Designing a minibinder against a HipA N-terminal domain

The target is a HipA N-terminal domain-containing protein from Gammaproteobacteria. The site is a largely helical patch with adjoining loops, where aromatic and aliphatic side chains lie among charged ones. The binder is a 74-residue helical miniprotein. All structures and binding outcomes here are computer predictions, with nothing measured.

Target sequence: MGRKVNVFMFGKLAGTIEEFNDQFAFTYSDNYKGKSVSLSLPIAQKTHLSKELHPYFTGLIPEGWLKKRFSEIQKIDERDTFGLLSANGADLLGAITVLPYVREHDSAKQVINT

Starting binder: MTEEEIEKIVDKLVRELAKNGIIPEDYTEEEVKEEFKRAFEQIRETGGSSQLRMLYKLMRLEGMEEFAKLLKQQ

Here is the predicted structure of the unmutated complex.
């Protein structure tokens, strides 16, 4: 059973990240009209598959000793980069927010309530 | 911020983290100091640091609210 989260850019739903089997998929929302999330995730390509969590997203999580401490407190394996992103997605610096998956119709409430 | 100001803030933060038992066993205080120095230098260069934002969250989770306010001012 795969995990799934919503990805917002500047408060607008940009897409989802879904874990399944041995890979991850970042998929842009059909209704997203903003800029590409990253130059390495061009909006012209609807779905971006990768064996591991895409490097852009892994760059948003705690590193070094902070990763170790968050791993201990949150009880998430240091190697589970998707889990660390999910657990800390509301507290990221910059344009990106990662929140629990809900249907797109309901996603506007996620940003307002955070 | 000058390098001297960064060093003083980092020393204080690392001392408080150690006092509260937050530094993981496989990291030395000096290793943590160096990570903080780099994070503060990033603020000087770009106006923000994702690692300091995560440290702020960590301090709140650990009940270190007074010291978390020092990071918020940066």
């Amino acid at each position: 059973m795969g995990r799934k989260v919503n990805v917002f850019m500047f408060g607008k739903l940009a897409g989802t990240i879904e874990e399944f089997n041995d890979q991850f998929a970042f998929t842009y929302s059909d209704n997203y009209k903003g800029k590409s999330v990253s130059l390495s995730l061009p909006i012209a390509q609807k779905t971006h598959l990768s064996k591991e969590l895409h490097p852009y997203f892994t760059g948003l999580i705690p590193e070094g000793w902070l990763k170790k401490r968050f791993s201990e407190i949150q009880k998430i394996d240091e190697r589970d980069t998707f889990g660390l992103l999910s657990a800390n997605g509301a507290d990221l610096l910059g344009a990106i927010t990662v929140l629990p998956y809900v249907r797109e119709h309901d996603s506007a409430k996620q940003v307002i309530n955070t | 911020m000058t390098e001297e100001e960064i060093e003083k803030i980092v020393d204080k933060l690392v001392r408080e983290l150690a006092k509260n038992g937050i530094i993981p066993e496989d990291y030395t205080e000096e290793e943590v100091k160096e990570e903080f120095k780099r994070a503060f230098e990033q603020i000087r260069e770009t106006g923000g640091s994702s690692q300091l934002r995560m440290l702020y969250k960590l301090m709140r989770l650990e009940g270190m609210e007074e010291f978390a306010k020092l990071l918020k001012q940066q």

At the start, target W65 is surrounded by binder L17, P24, Y27, V32, E35, F36, L55 and L58. Binder helix 3 also reaches target F70 and the loops around P62 and D91. In each round, a script makes substitutions in the template, meaning the best design so far.

Introduce K57Q+E62D in round 1 and you get a decline in predicted binding. In the template, these helix 3 residues form salt bridges, K57 to target D91 and E62 to target R69, and K57 also hydrogen-bonds to target A87 and N88. Glutamine lacks the charge and aspartate has less reach, but the variant cannot be placed reliably, so either explanation is tentative.

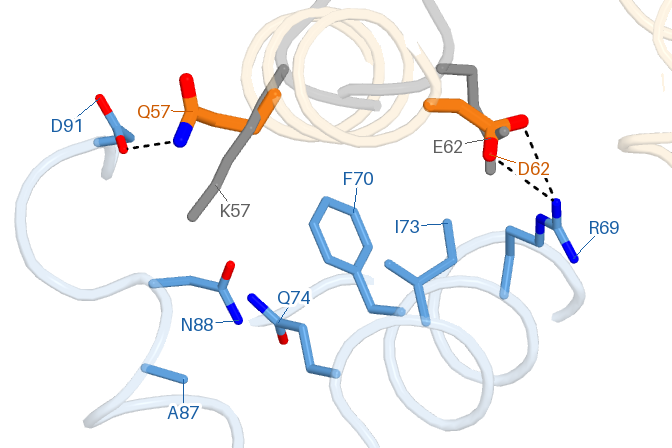
K57Q+E62D near target R69, N88 and D91, with old side chains gray, new ones orange and target residues blue. Throughout, dashed lines are the polar contacts of just the one model drawn; the text goes by what most predictions agree on, which may be fewer bonds.

With P24L+Q51V+K57R in round 2, the binder likely ranks below the template. Loop residue P24 rested against target W65 and K68, while Q51 in helix 3 hydrogen-bonded to the backbone of target E63, which a valine side chain cannot do. Arginine keeps the charge at 57 but alters its geometry. Again the binding mode is uncertain, and no single substitution can be blamed.

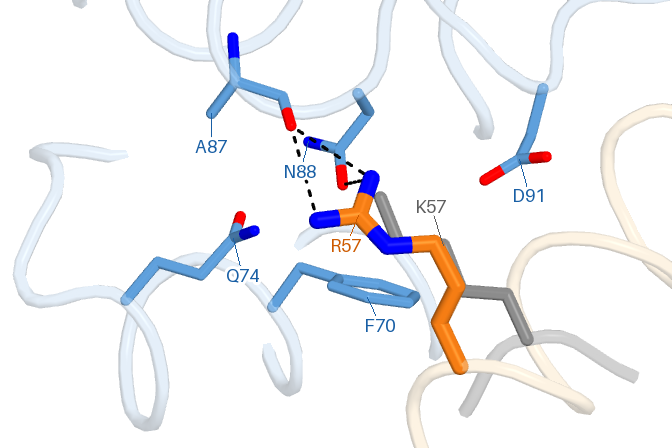
K57R beside target F70, A87, N88 and D91.

The model's output for I22V+M54H in round 3 is greatly improved binding. V22, in the loop, keeps isoleucine's contact with target R69. In helix 3, methionine lay against target P62, F70, D91 and L92, whereas histidine hydrogen-bonds to the backbone of target L60 and sits against I61 and P62. Satisfying that backbone plausibly helps, though the substitutions are not tested separately. This becomes the template.

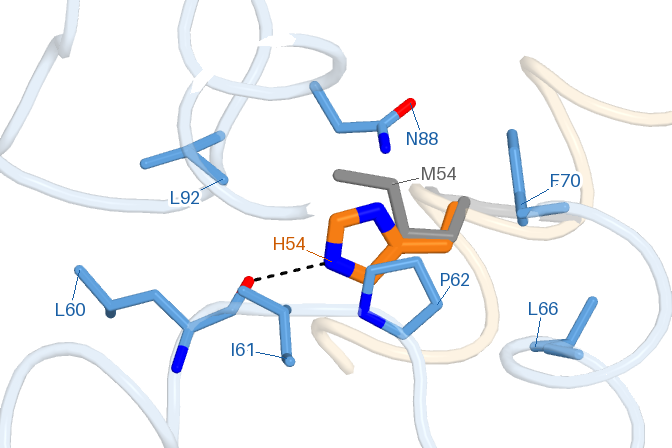
M54H among target L60, I61, P62 and F70.

Predicted binding after L58F+L61I in round 4 is worse than the template's. Both sit in helix 3. F58 adds target L66 and I73 to the leucine's contacts, but I61 only grazes target I73, and binder V22, Y27 and E35 each lose a contact. The larger ring may be nudging the rest of the interface out of place.

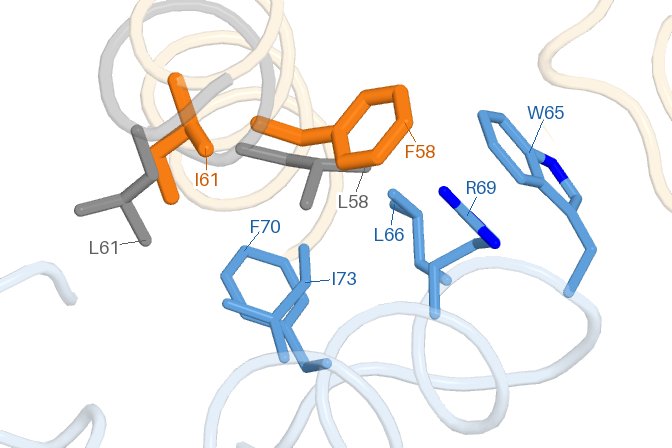
L58F+L61I facing target W65, L66, R69, F70 and I73.

Judged against the template, D26N+S50A in round 5 confers diminished binding in the model. Loop residue 26 still touches target K68 but loses its salt bridge. Position 50, in helix 3, hardly reaches target L93 before or after, so the lost charge is the likelier cause.

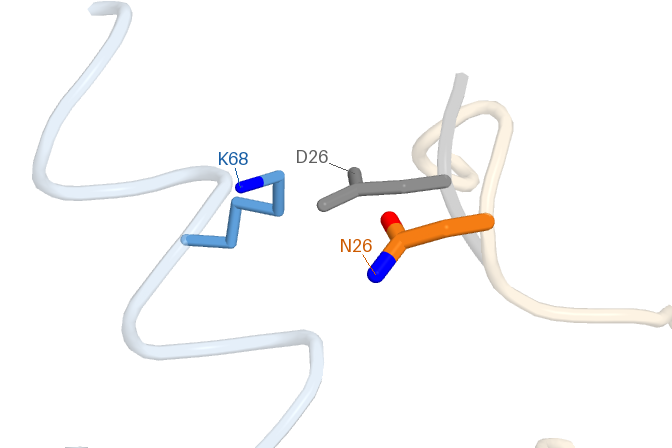
D26N next to target K68.

Introduce E35Q+E62F in round 6 and you get no real shift in predicted binding. In helix 2, Q35 still hydrogen-bonds to target W65. F62 trades the salt bridge with target R69 for contact with target I73, while R69 finds the backbone of binder G21 and V22. These exchanges may cancel out, and the template stays.

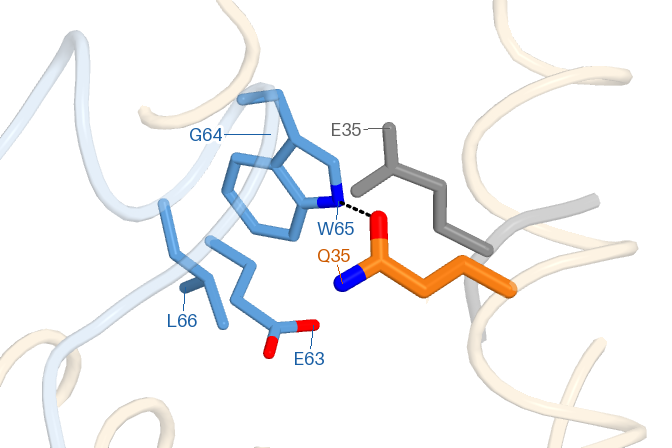
E35Q near target G64 and W65.

With V22A+L55M in round 7, the binder likely ranks alongside the template. A22 swaps side-chain contact with target R69 for a backbone hydrogen bond. M55, in helix 3, keeps target L66 but loses W65. Both positions seem to tolerate modest nonpolar changes, and neither substitution is kept.

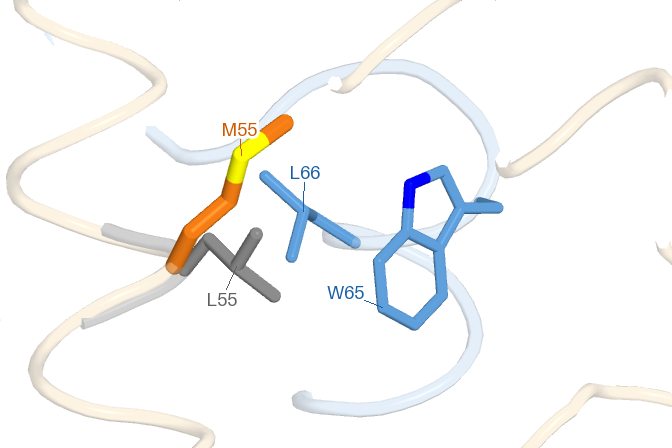
L55M beside target W65 and L66.

For D26I+Q51I+R53E in round 8, the model reports severely impaired binding. It finds no dependable arrangement, so only the old contacts can guide us. Isoleucines can form neither D26's salt bridge to target K68 nor Q51's hydrogen bonds to the backbone of target I61 and E63. R53, in helix 3, bonded to the backbone of target D91, and a glutamate there could be repelled by that acidic residue.

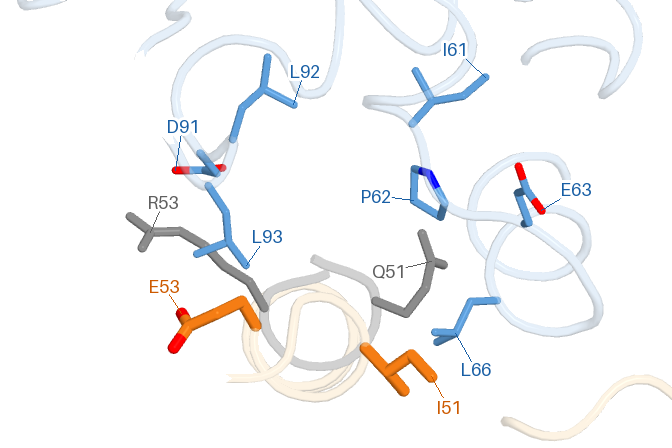
Q51I+R53E near target I61, P62, E63, D91 and L93.

Binding after D26E+S50I+M59L in round 9 is expected to be better than the template's. E26 preserves the salt bridge to target K68, although it comes close to the like-charged target E72. I50 gains a hydrophobic contact with target L60 that serine lacked, a plausible source of the gain. Position 59 in helix 3 has no lasting target contact either way, and binder K57 loses its salt bridge. All three substitutions carry forward.

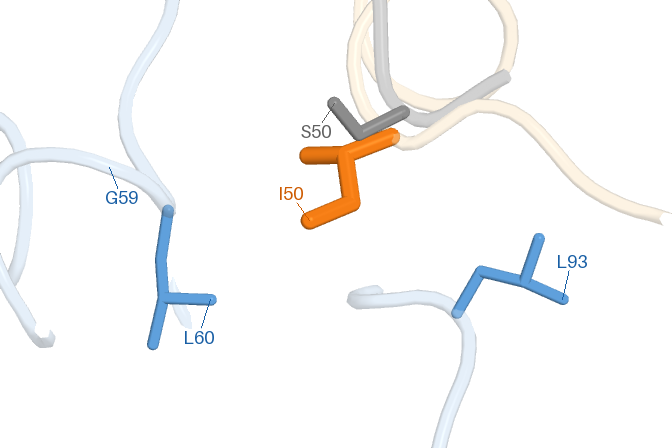
S50I near target G59, L60 and L93.

Judged against the template, E35N in round 10 leaves predicted binding about the same. Asparagine still touches and hydrogen-bonds to target W65, though no longer to its backbone. The charge at 35 appears dispensable, and the template is unchanged.

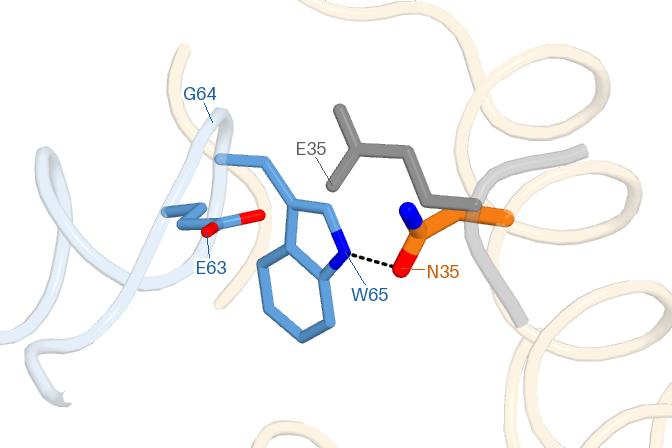
E35N beside target G64 and W65.

Introduce V32R+E35Y+L61K in round 11 and you get a steep decline in predicted binding. V32 in helix 2 touched target W65, and L61 touched target F70 and I73, but their charged replacements make no stable contact. Y35 lies against target W65 and L66 without glutamate's hydrogen bonds. Putting charges on greasy surfaces is the likely problem, although tyrosine may contribute.

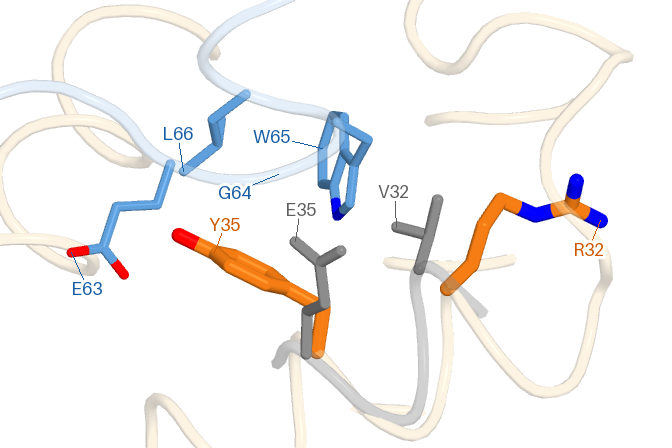
V32R+E35Y around target W65 and L66.

With I43V in round 12, the binder likely ranks above the template. Neither residue at this helix 2 position holds a contact with the target, so the interface does not explain the result. An effect on the binder's own packing is possible. V43 joins the template.

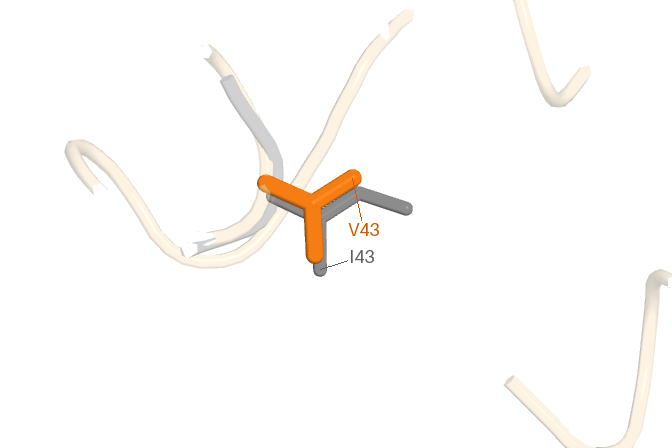
I43V, with no target residue near enough to draw.

The model's output for G21N+E35M in round 13 is essentially unaltered binding. Loop position 21 only brushes target R69 in either form. M35 gives up the hydrogen bond to target W65 and lies along target E63, W65 and L66, suggesting that a flexible nonpolar chain serves about as well. Neither is adopted.

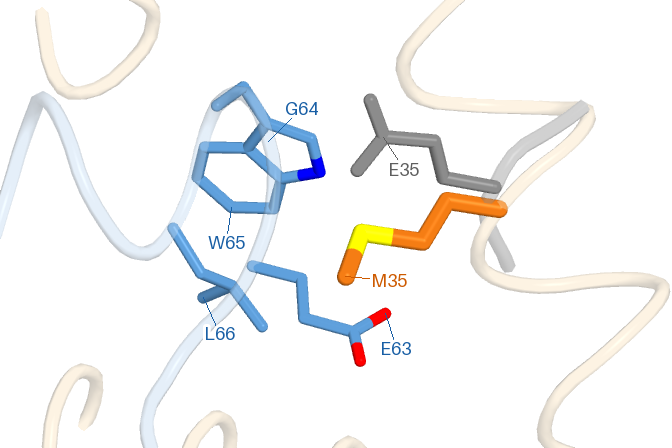
M35 replacing E35 beside target E63, W65 and L66.

Predicted binding after G48V+H54Y in round 14 is on par with the template's. V48, in a loop, makes fuller contact with target L93. Y54 keeps the hydrogen bond to the backbone of target L60 and extends to target F70 and N88, while binder K57 loses its bond to target A87. The shared backbone bond may matter more than ring size. The template stays.

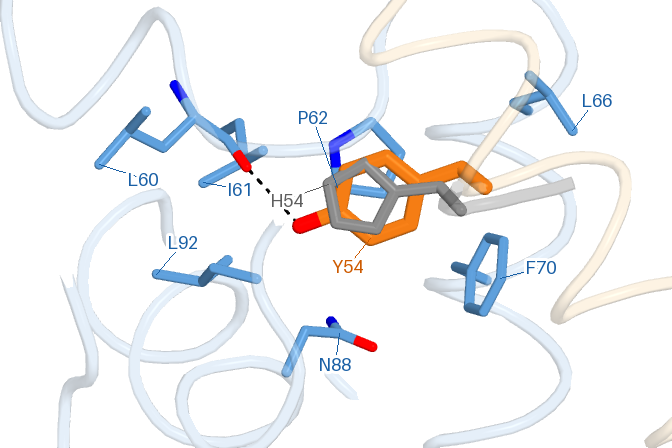
H54Y among target L60, I61, P62, F70 and N88.

Judged against the template, V22D+F36L+Q51N in round 15 confers sharply diminished binding in the model. No trustworthy complex emerges. V22 had rested on target R69, and F36 in helix 2 on target W65. Asparagine may be too short for Q51's bonds to the backbone of target I61 and E63. That would fit the earlier losses involving 51, but that position never changes alone.

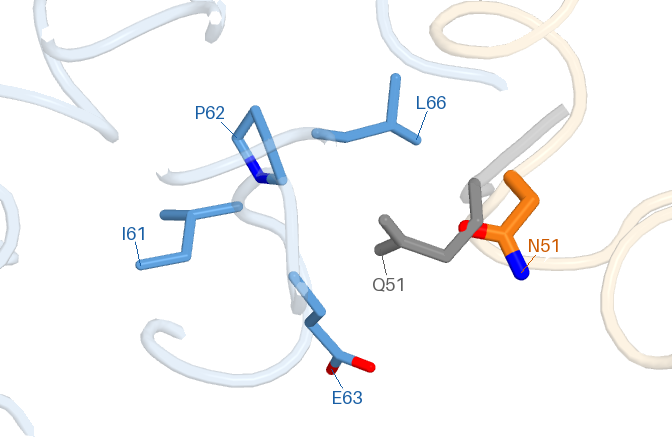
Q51N, laid onto the earlier design's pose, near target I61, P62 and E63.

Introduce P24Y+V32S in round 16 and you get a decline in predicted binding. Y24 keeps proline's contacts and adds hydrogen bonds to target R69 and E72. S32, however, scarcely reaches target W65, and binder L55 loses touch with it too. Thinner cover on the tryptophan, or loss of proline's rigidity, may outweigh the new bonds.

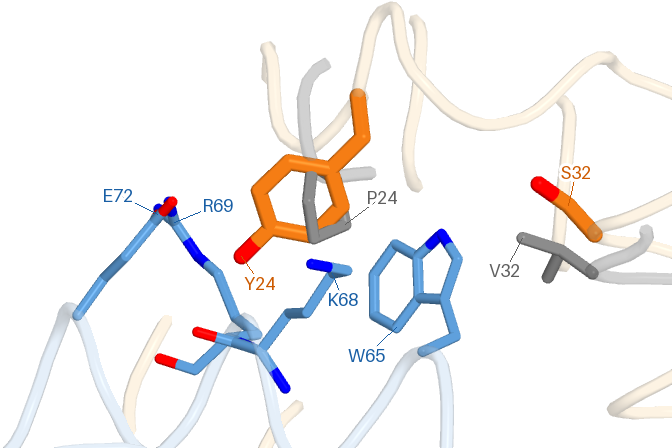
P24Y+V32S near target W65, K68, R69 and E72.

With F36N+A39I in round 17, the binder likely ranks above the template. N36 stays against target W65 and adds a hydrogen bond that phenylalanine could not make. Also in helix 2, I39 just reaches target L66, where alanine had no regular contact. Binder V22 and Y27 gain contacts with W65 as well. A better fit around the tryptophan is a reasonable inference, though the credit cannot be divided. Both are kept.

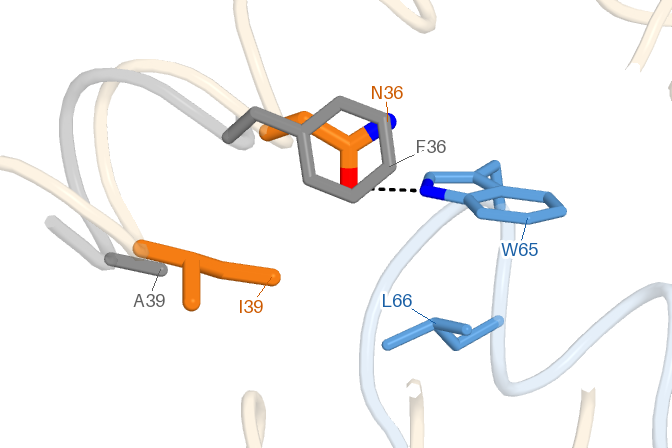
F36N+A39I beside target W65 and L66.

That makes the best design I22V+D26E+F36N+A39I+I43V+S50I+M54H+M59L. It is predicted to bind far better than the start, with a confidently modelled interface.

Final binder: MTEEEIEKIVDKLVRELAKNGVIPEEYTEEEVKEENKRIFEQVRETGGSIQLRHLYKLLRLEGMEEFAKLLKQQ

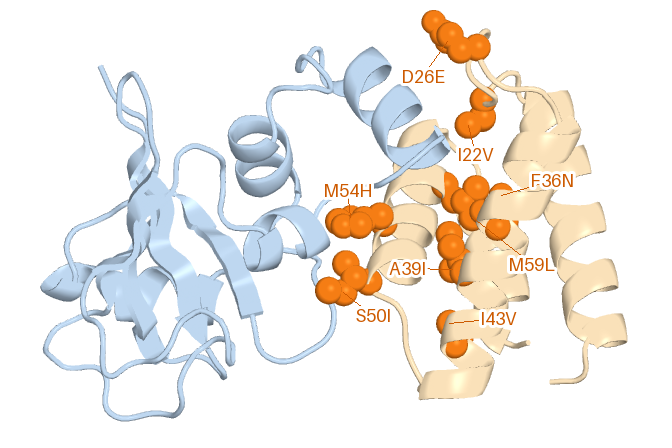
The final complex, with the target pale blue, the binder pale orange and side chains that differ from the start as orange spheres.

Overall, the predictions favor enclosing target W65 with binder L17, V22, P24, Y27, V32, L55 and L58, with room for a hydrogen-bonding residue at 36 and a range of side chains at 35. Against the target's 60–63 backbone they favor glutamine at 51 and a hydrogen-bonding ring at 54, with a hydrophobe at 50 for target L60. Leucines at 58 and 61 suit the surface around target F70 and I73. An acid at 26 complements target K68, and K57 and R53 suit the region from target A87 to L93, whereas the salt bridge from binder E62 looks replaceable.

The changes to avoid, with the caveat that each came with other substitutions, are replacing Q51 or K57, removing the charge at 26, reversing it at 53, putting polar or charged residues at 32 or lysine at 61, and enlarging 58. Extra contacts alone do not guarantee better predicted binding.